A nanobody against chloroplastic 6-phosphogluconolactonase 3

A surface made of helix, strand and loop presents a binder with competing demands. Exposed backbone groups need hydrogen-bond partners to replace the water they lose, while the nonpolar side chains between them need close-fitting cover. Such a surface lies near the C-terminal end of the target, chloroplastic 6-phosphogluconolactonase 3 from Pentapetalae, and the binder here is a nanobody. All structures are modeled, so every effect on binding is a prediction and not a measurement.

Target sequence: MLVGMGPDGHIASLFPGHPLLKENQKWVAHITDSPKPPPERITFTFPVINSSAYIALVVCGAGKASVVQAALGTNRNSEVFPVQMVSPEGELRWFLDKDAASKL

Starting nanobody: QVQLVESGGRLVQTGGSLRLSCAASGDTFSIDRMGWFRQAPGKEREFVAAIKWRTGTSYYADSVAGRFTISRDNAKNTVALQMNSLKPEDTAIYYCAAVLRTSGRNLFDYWGQGTQVTVSS

Predicted starting complex, target first:
């Protein structure tokens, strides 16, 4: 599965603080209150995302560099960024452009 | 405190393959992640790849994605970088680096002396 990340650490349409982060039954969900336009979206949920054997996180741009450093760090604050909740059955790999990796 | 020693750098032709190794000694119990950076002449040091020690989560610069693979051997306290489809742009000194949980800095503070990789056209 190929997944991007927003500057707030969201993945798919799973945003920080949103109740959908705790969805544990549905594979696909409708969101009507997305904090970023458009407000109505459909999204994969963590049960689907984390059932993957392999996840590739593709992250580009300098606006992501602080979140990349924080998400990869030793601080165990899993409730800060949705990307930190990504836990496939097999491998997790991040792919970073130079700007996104600039704070590593 | 850890010490890192790289090995395996040499001259190879474009399209060739090379495997780098890095051995860690000292406070290896505290390793959070290990990785590779490289520095070409006249350029800034750049991130290449890293791996989280406990989980095996790996991270790659896009310039090496699909060509390089990082792996770890926790029992031997080593990381390896398998480099395939080498290009002249990959010519650099490759440094092994580590983050320790005990530093609290979330930074690669521990570095090897480097190993030279030269890719000829």
């Amino acid at each position: 599965m190929l997944v991007g990340m927003g500057p707030d650490g969201h993945i798919a349409s799973l945003f920080p603080g949103h109740p959908l982060l705790k969805e544990n039954q549905k594979w696909v969900a409708h969101i009507t209150d997305s904090p970023k336009p458009p407000p109505e979206r459909i999204t994969f949920t963590f049960p689907v995302i984390n059932s993957s054997a392999y996840i590739a996180l593709v992250v580009c741009g300098a606006g992501k560099a602080s979140v990349v450093q924080a998400a990869l760090g030793t601080n165990r604050n899993s409730e800060v960024f949705p990307v930190q909740m990504v836990s496939p059955e097999g491998e997790l790999r991040w792919f970073l452009d130079k700007d996104a990796a600039s704070k590593l | 405190q850890v010490q890192l020693v790289e090995s395996g750098g040499r001259l190879v032709q474009t399209g060739g393959s090379l495997r780098l190794s890095c051995a860690a000694s000292g406070d290896t119990f505290s390793i959070d992640r290990m990785g590779w950076f490289r520095q070409a002449p006249g350029k800034e040091r750049e991130f290449v790849a890293a791996i989280k020690w406990r989980t095996g989560t790996s991270y790659y610069a896009d310039s090496v994605a699909g060509r390089f693979t990082i792996s770890r051997d926790n029992a031997k306290n080593t990381v390896a970088l398998q480099m395939n489809s080498l290009k002249p742009e990959d010519t650099a000194i490759y440094y092994c680096a580590a983050v320790l949980r005990t530093s609290g800095r979330n930074l690669f503070d521990y570095w090897g002396q480097g190993t030279q990789v030269t890719v000829s056209s």

Residues are numbered sequentially along each chain, without an antibody numbering scheme. At the outset, the nanobody's CDR2 and adjoining framework pair backbone to backbone with the target strand from Leu92 to Leu96. Its framework residues Phe37 and Phe47 rest on the target's Leu104, while CDR1 and CDR3 approach the target between Gln69 and Thr74. Each round makes a change in the template, meaning the best design so far.

The first round changes tyrosine 59 to leucine in CDR2, where the aromatic ring lies against the target's Leu72 and Trp94. In the model, the change seems to help. Leucine touches the same residues, which suggests that a smaller, wholly aliphatic side chain fits this nonpolar patch more comfortably and that the hydroxyl is dispensable. The variant becomes the template.

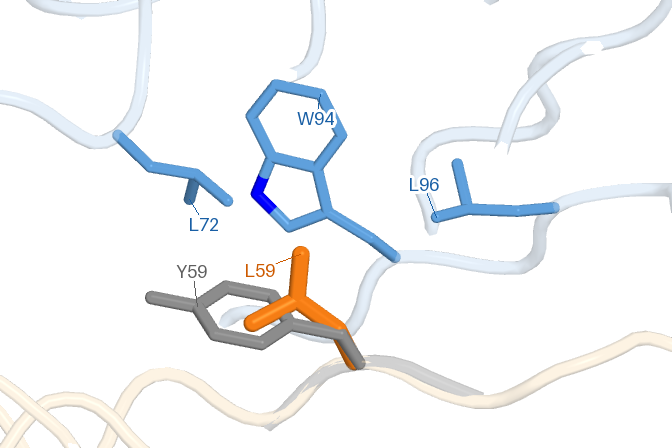
Tyrosine 59 to leucine beside the target's Leu72, Trp94 and Leu96, with the old side chain gray, the new one orange and target residues blue. Dashes in these pictures mark polar contacts in a single prediction; the description keeps to bonds found in a majority of the models.

Next comes arginine 33 to lysine in CDR1. The arginine both leans on the target's Leu72 and donates a hydrogen bond to its backbone. Judged against the template, the variant's predicted hold is far looser, and the change is dropped. The model finds no reliable placement for the nanobody. Since lysine keeps the charge, arginine's reach or its flat guanidinium group may be what matters.

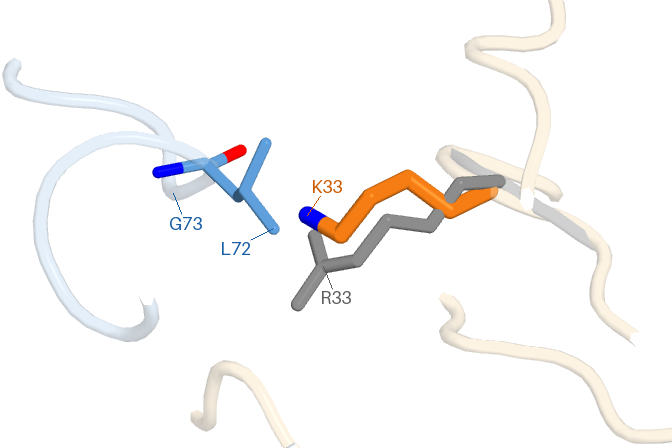
Arginine 33 to lysine, overlaid on the template's pose near the target's Leu72 and Gly73.

Changing arginine 33 to alanine reduces the same Leu72-facing side chain to a methyl group. Once this is done, the predicted interaction is severely undermined. No trustworthy arrangement emerges, plausibly because alanine can neither reach the target's backbone nor cover its leucine. Arg33 stays.

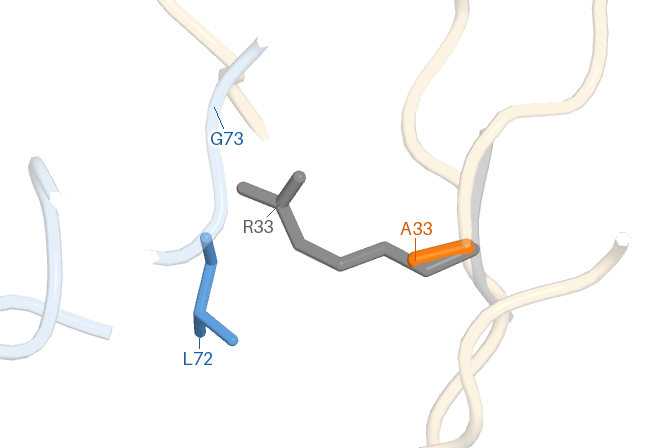
Arginine 33 to alanine, overlaid on the template's pose near the target's Leu72 and Gly73.

The following round changes lysine 52 to leucine in CDR2. The lysine, which met the backbone of the target's Gly73 in the starting design, now hydrogen-bonds to that of Leu72. The variant looks like a better binder than the template in the prediction, and replaces it. Leucine gives up the hydrogen bond and nestles against Leu72. Nonpolar contact is probably worth more here than a bond that requires stripping water from a charged amine.

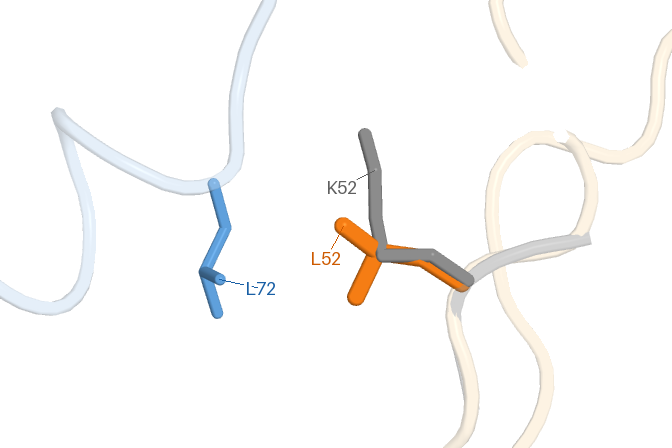
Lysine 52 to leucine beside the target's Leu72.

Serine 58 to aspartate alters a CDR2 residue whose backbone pairs with the target's Leu92 and Trp94. The variant is expected to lose affinity and is set aside. The pairing survives, and the aspartate even lies against the target's Arg93 and forms a salt bridge with it. These contacts do not explain the loss, although aspartate is generally a poor strand former and is costly to desolvate.

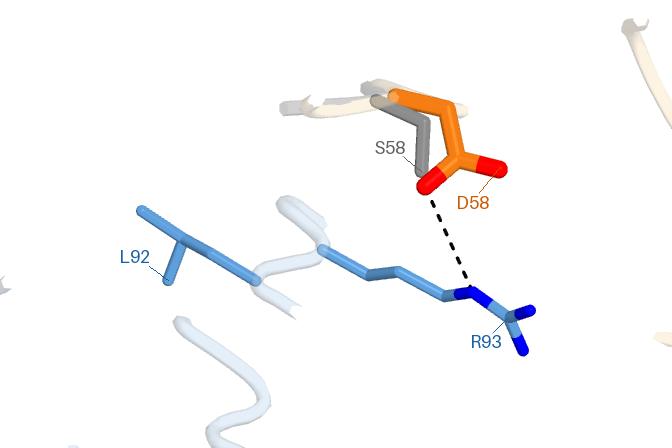
Serine 58 to aspartate beside the target's Leu92 and Arg93.

Arginine 33 to lysine returns, now in a template carrying Leu52, with the arginine still bonded to and resting on the target's Leu72. The change seems to hurt predicted binding, though less severely than before, and is not kept. This time the nanobody docks, and lysine makes the backbone hydrogen bond but lacks the packing. Arginine's broader contact therefore appears to contribute in its own right.

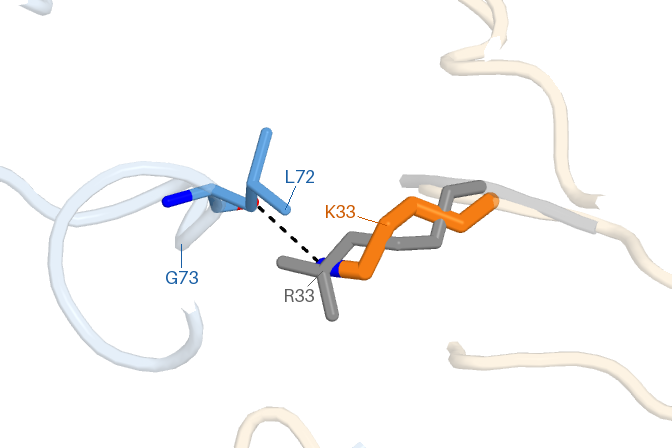
Arginine 33 to lysine beside the target's Leu72 and Gly73.

In CDR3, arginine 105 to proline replaces a residue that only grazes the target's Gln69. Against the template, the modeled grip is much looser, so the arginine remains. Proline makes no lasting contact with the target. The neighboring binder residue, Asn106, loses the hydrogen bond from its own backbone to Gln69 and comes to rest on the target's Gly73. The rigid ring may be distorting the loop.

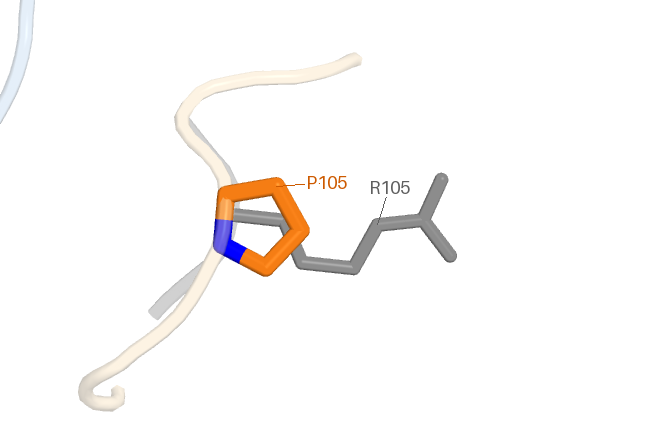
Arginine 105 to proline, with no target residue near enough to be drawn.

Asparagine 106 to serine shortens that CDR3 neighbor. In the template, its backbone hydrogen-bonds to the target's Gln69, and its side chain bonds to the backbone of Gln69. With serine in place, the computed interaction is weakened, and the template stands. Serine merely brushes the target's Gln69 and Gly73, its hydroxyl presumably falling short of the position that the amide occupies.

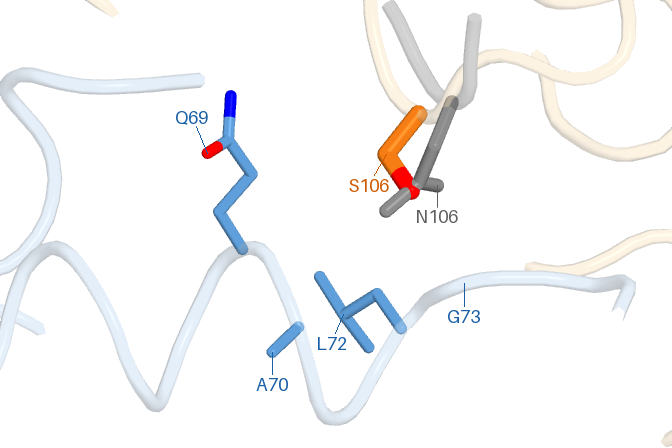
Asparagine 106 to serine beside the target's Gln69, Ala70, Leu72 and Gly73.

Asparagine 106 to proline puts a ring at this same point of attachment to the target's Gln69. The modeled variant looks like a far worse binder than the template and is discarded. Proline has neither a backbone NH nor a polar side chain, and it only skims the target's Gln69 and Gly73. The binder's Leu52 also loses contact with the target's Leu72, so the disturbance apparently spreads beyond CDR3.

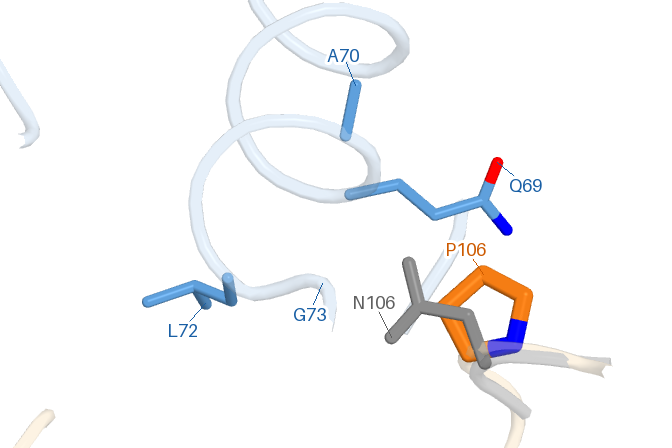
Asparagine 106 to proline beside the target's Gln69, Ala70, Leu72 and Gly73.

Arginine 33 to tyrosine offers an aromatic ring and a hydroxyl in place of the side chain that covers the target's Leu72 and bonds to its backbone. The variant is predicted to lose much affinity and is not adopted. Its docking is uncertain. Tyrosine can both pack and donate a hydrogen bond, but its stiff ring probably cannot follow the path of the flexible arginine.

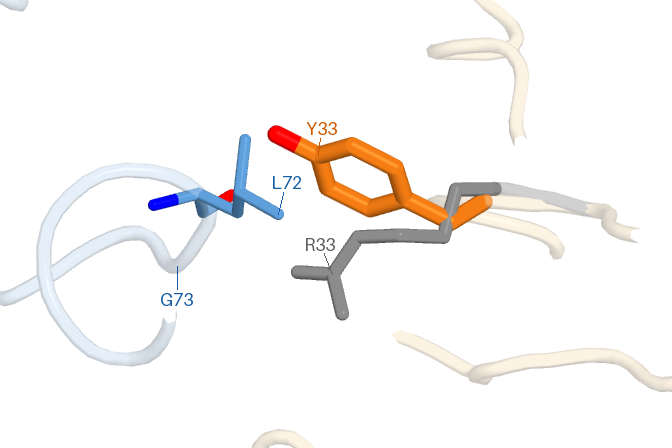
Arginine 33 to tyrosine, overlaid on the template's pose near the target's Leu72 and Gly73.

Leucine 59 to tyrosine restores the original residue against the target's Leu72 and Trp94, this time alongside the binder's Leu52. The change seems to hurt predicted binding greatly, and Leu59 is retained. Tyrosine extends its contacts to the target's Leu96 and Leu104, but the nanobody shifts. The binder's Asp32 gains a salt bridge to the target's Arg76, and its Asn106 gains hydrogen bonds to the target's Thr74. Meanwhile the binder's Arg33, Phe37 and Phe47 lose their packing on the target's Leu72, Leu104 and Ala101, respectively. The larger ring appears to lever the nanobody out of a fit that the new contacts cannot make up for.

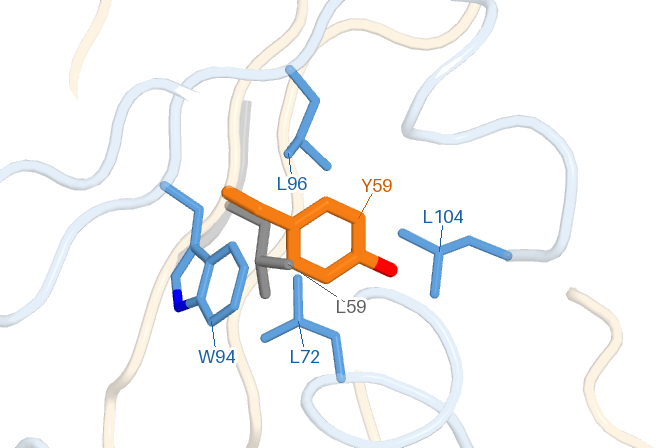
Leucine 59 to tyrosine beside the target's Leu72, Trp94, Leu96 and Leu104.

Leucine 107 to isoleucine moves the branch point of a CDR3 side chain in glancing contact with the target's Gln69 and Lys103. Judged against the template, the predicted hold is neither firmer nor looser, and leucine is kept. Isoleucine brushes only Gln69. The binder's Asn106 again loses the hydrogen bond made by its own backbone, so that loss alone is unlikely to explain the cost of proline at position 105.

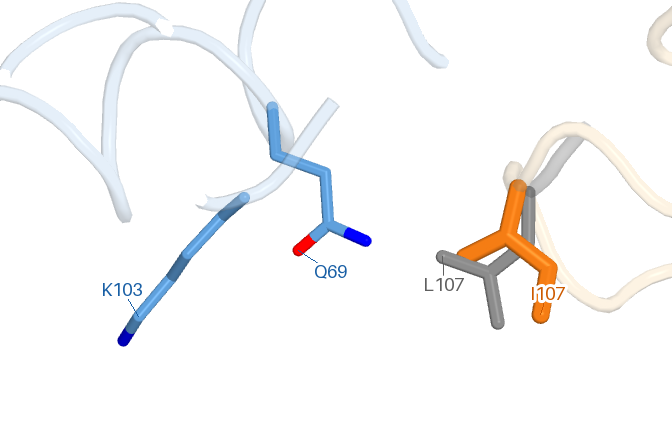
Leucine 107 to isoleucine beside the target's Gln69 and Lys103.

Serine 58 to threonine adds a methyl group where CDR2 pairs with the backbone of the target's Leu92 and Trp94. Once it is added, the computed interaction is essentially preserved, and the template keeps its serine. The pairing is unchanged and no new contact appears. This position seems to work through its backbone, with either small, neutral side chain being acceptable.

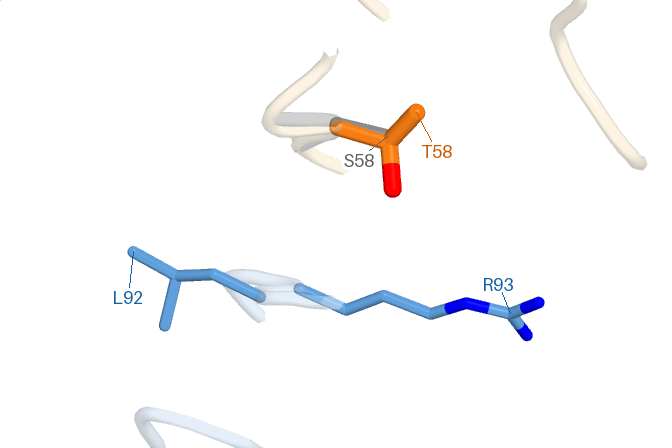
Serine 58 to threonine beside the target's Leu92 and Arg93.

Asparagine 106 to threonine places a branched alcohol at the position hydrogen-bonded to the target's Gln69. In the prediction, the variant looks like a much poorer binder than the template, and it goes no further. Threonine settles against the target's Gly73 without bonding to Gln69. It probably shares serine's lack of reach, and branching close to the backbone may also strain the loop.

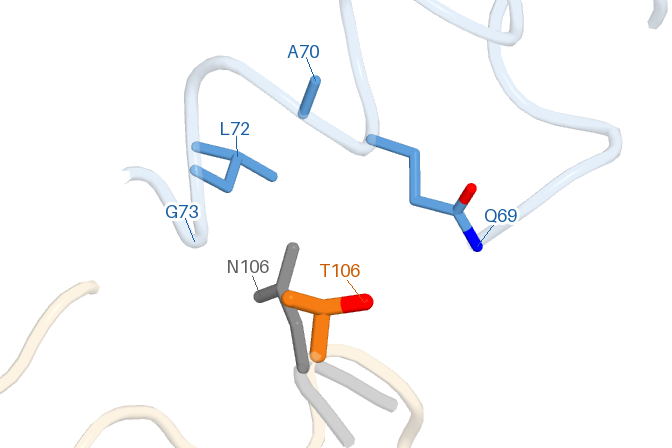
Asparagine 106 to threonine beside the target's Gln69, Ala70, Leu72 and Gly73.

Arginine 33 to phenylalanine sets a purely nonpolar ring where the arginine packs and hydrogen-bonds at the target's Leu72. The variant is expected to lose a great deal of affinity, leaving the template as it is. The model cannot place it with confidence. Nonpolar bulk seems to be no substitute for a long side chain that also satisfies the target's backbone.

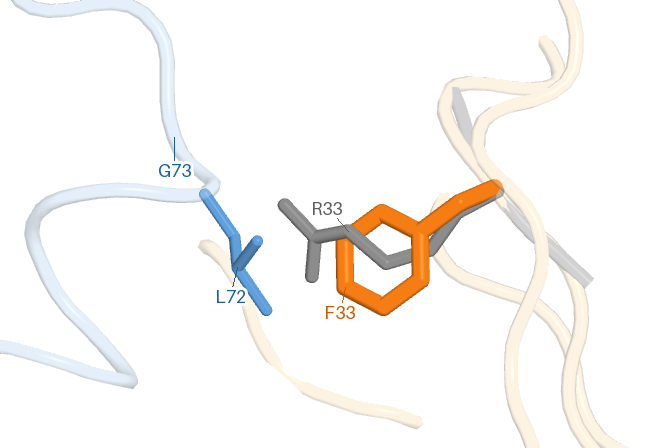
Arginine 33 to phenylalanine, overlaid on the template's pose near the target's Leu72 and Gly73.

Phenylalanine 108 to leucine changes a CDR3 residue that makes only light contact with the target's Leu104. The change seems to hurt badly in the model and is dropped. No dependable binding arrangement is found. So slight a contact does not account for this, and the ring may instead support CDR3 from within the nanobody.

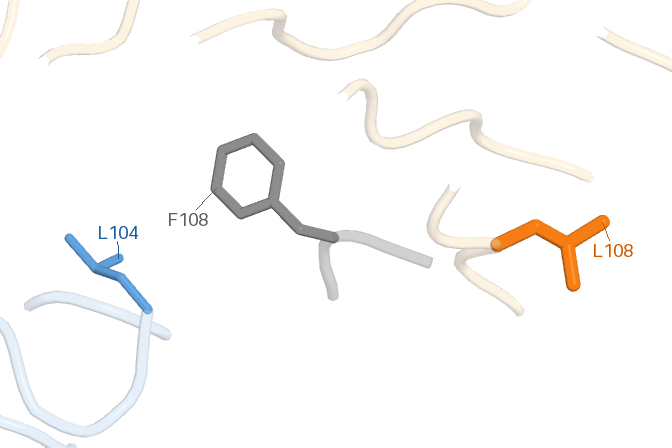
Phenylalanine 108 to leucine, overlaid on the template's pose near the target's Leu104.

Asparagine 106 to isoleucine exchanges the amide that bonds to the target's Gln69 for a branched hydrocarbon. Beside the template, the variant's predicted hold is far looser, and Asn106 stays. Its position on the target is unresolved. Isoleucine is branched like threonine and has no polar group, which likely makes it a poor partner for exposed backbone.

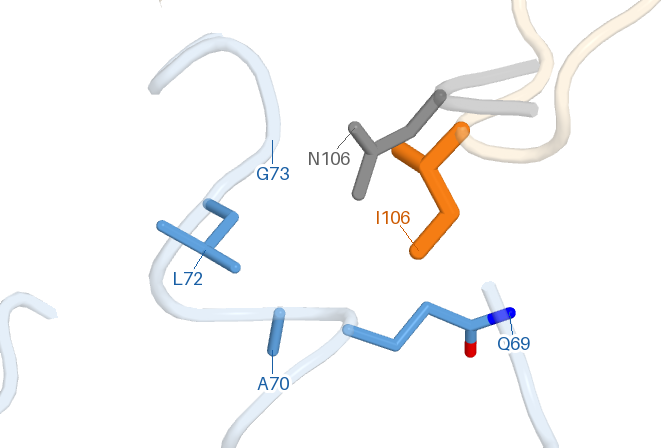
Asparagine 106 to isoleucine beside the target's Gln69, Ala70, Leu72 and Gly73.

Arginine 33 to asparagine brings a short, neutral donor to the position that rests on the target's Leu72 and bonds to its backbone. Once this change is made, the modeled interaction is deeply undermined, and the arginine is retained. Again there is no convincing placement. The amide is presumably too short to do either of arginine's jobs.

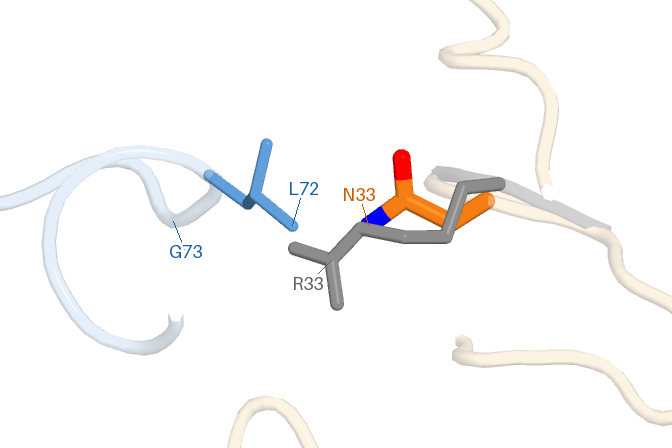
Arginine 33 to asparagine, overlaid on the template's pose near the target's Leu72 and Gly73.

The best design overall carries tyrosine 59 to leucine and lysine 52 to leucine. It is predicted to bind far better than the starting nanobody, although its modeled interface is only moderately certain.

Final nanobody: QVQLVESGGRLVQTGGSLRLSCAASGDTFSIDRMGWFRQAPGKEREFVAAILWRTGTSLYADSVAGRFTISRDNAKNTVALQMNSLKPEDTAIYYCAAVLRTSGRNLFDYWGQGTQVTVSS

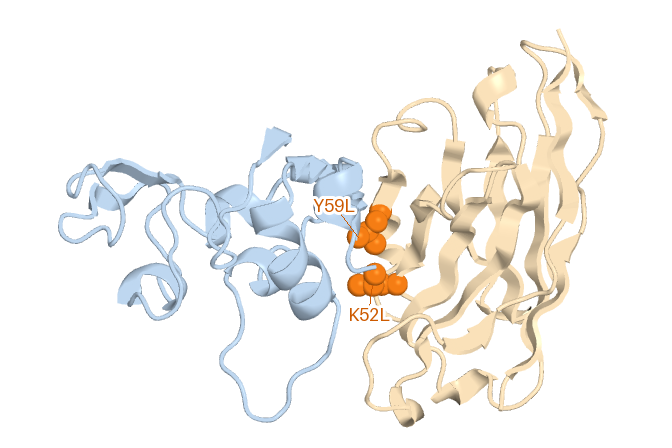
The whole final complex, with the target pale blue, the nanobody pale orange and the side chains that differ from the start shown as orange spheres.

For this target, the predictions favor compact nonpolar packing bordered by well-placed hydrogen bonds to backbone. The target's Leu72 is central, and leucines at binder positions 52 and 59 suit it, with the latter also covering the target's Trp94. Binder position 33 calls for arginine, which combines contact with Leu72 and a bond to its backbone. Position 106 calls for asparagine, whose amide reaches the backbone of the target's Gln69. No alternative tried at either position matches them.

The modeled interface also rests on backbone pairing of binder residues 58, 60 and 62 with the target strand from Leu92 to Leu96, with serine or threonine suiting position 58. The binder's Phe37 and Phe47 cover the target's Leu104, and Phe47 also covers its Ala101, though neither phenylalanine is varied here. Position 107 accepts leucine or isoleucine. The predictions argue against lysine at 52, tyrosine at 59, aspartate at 58 despite its salt bridge, proline at 105 or 106, and leucine in place of Phe108, whose importance is greater than its contact with the target suggests.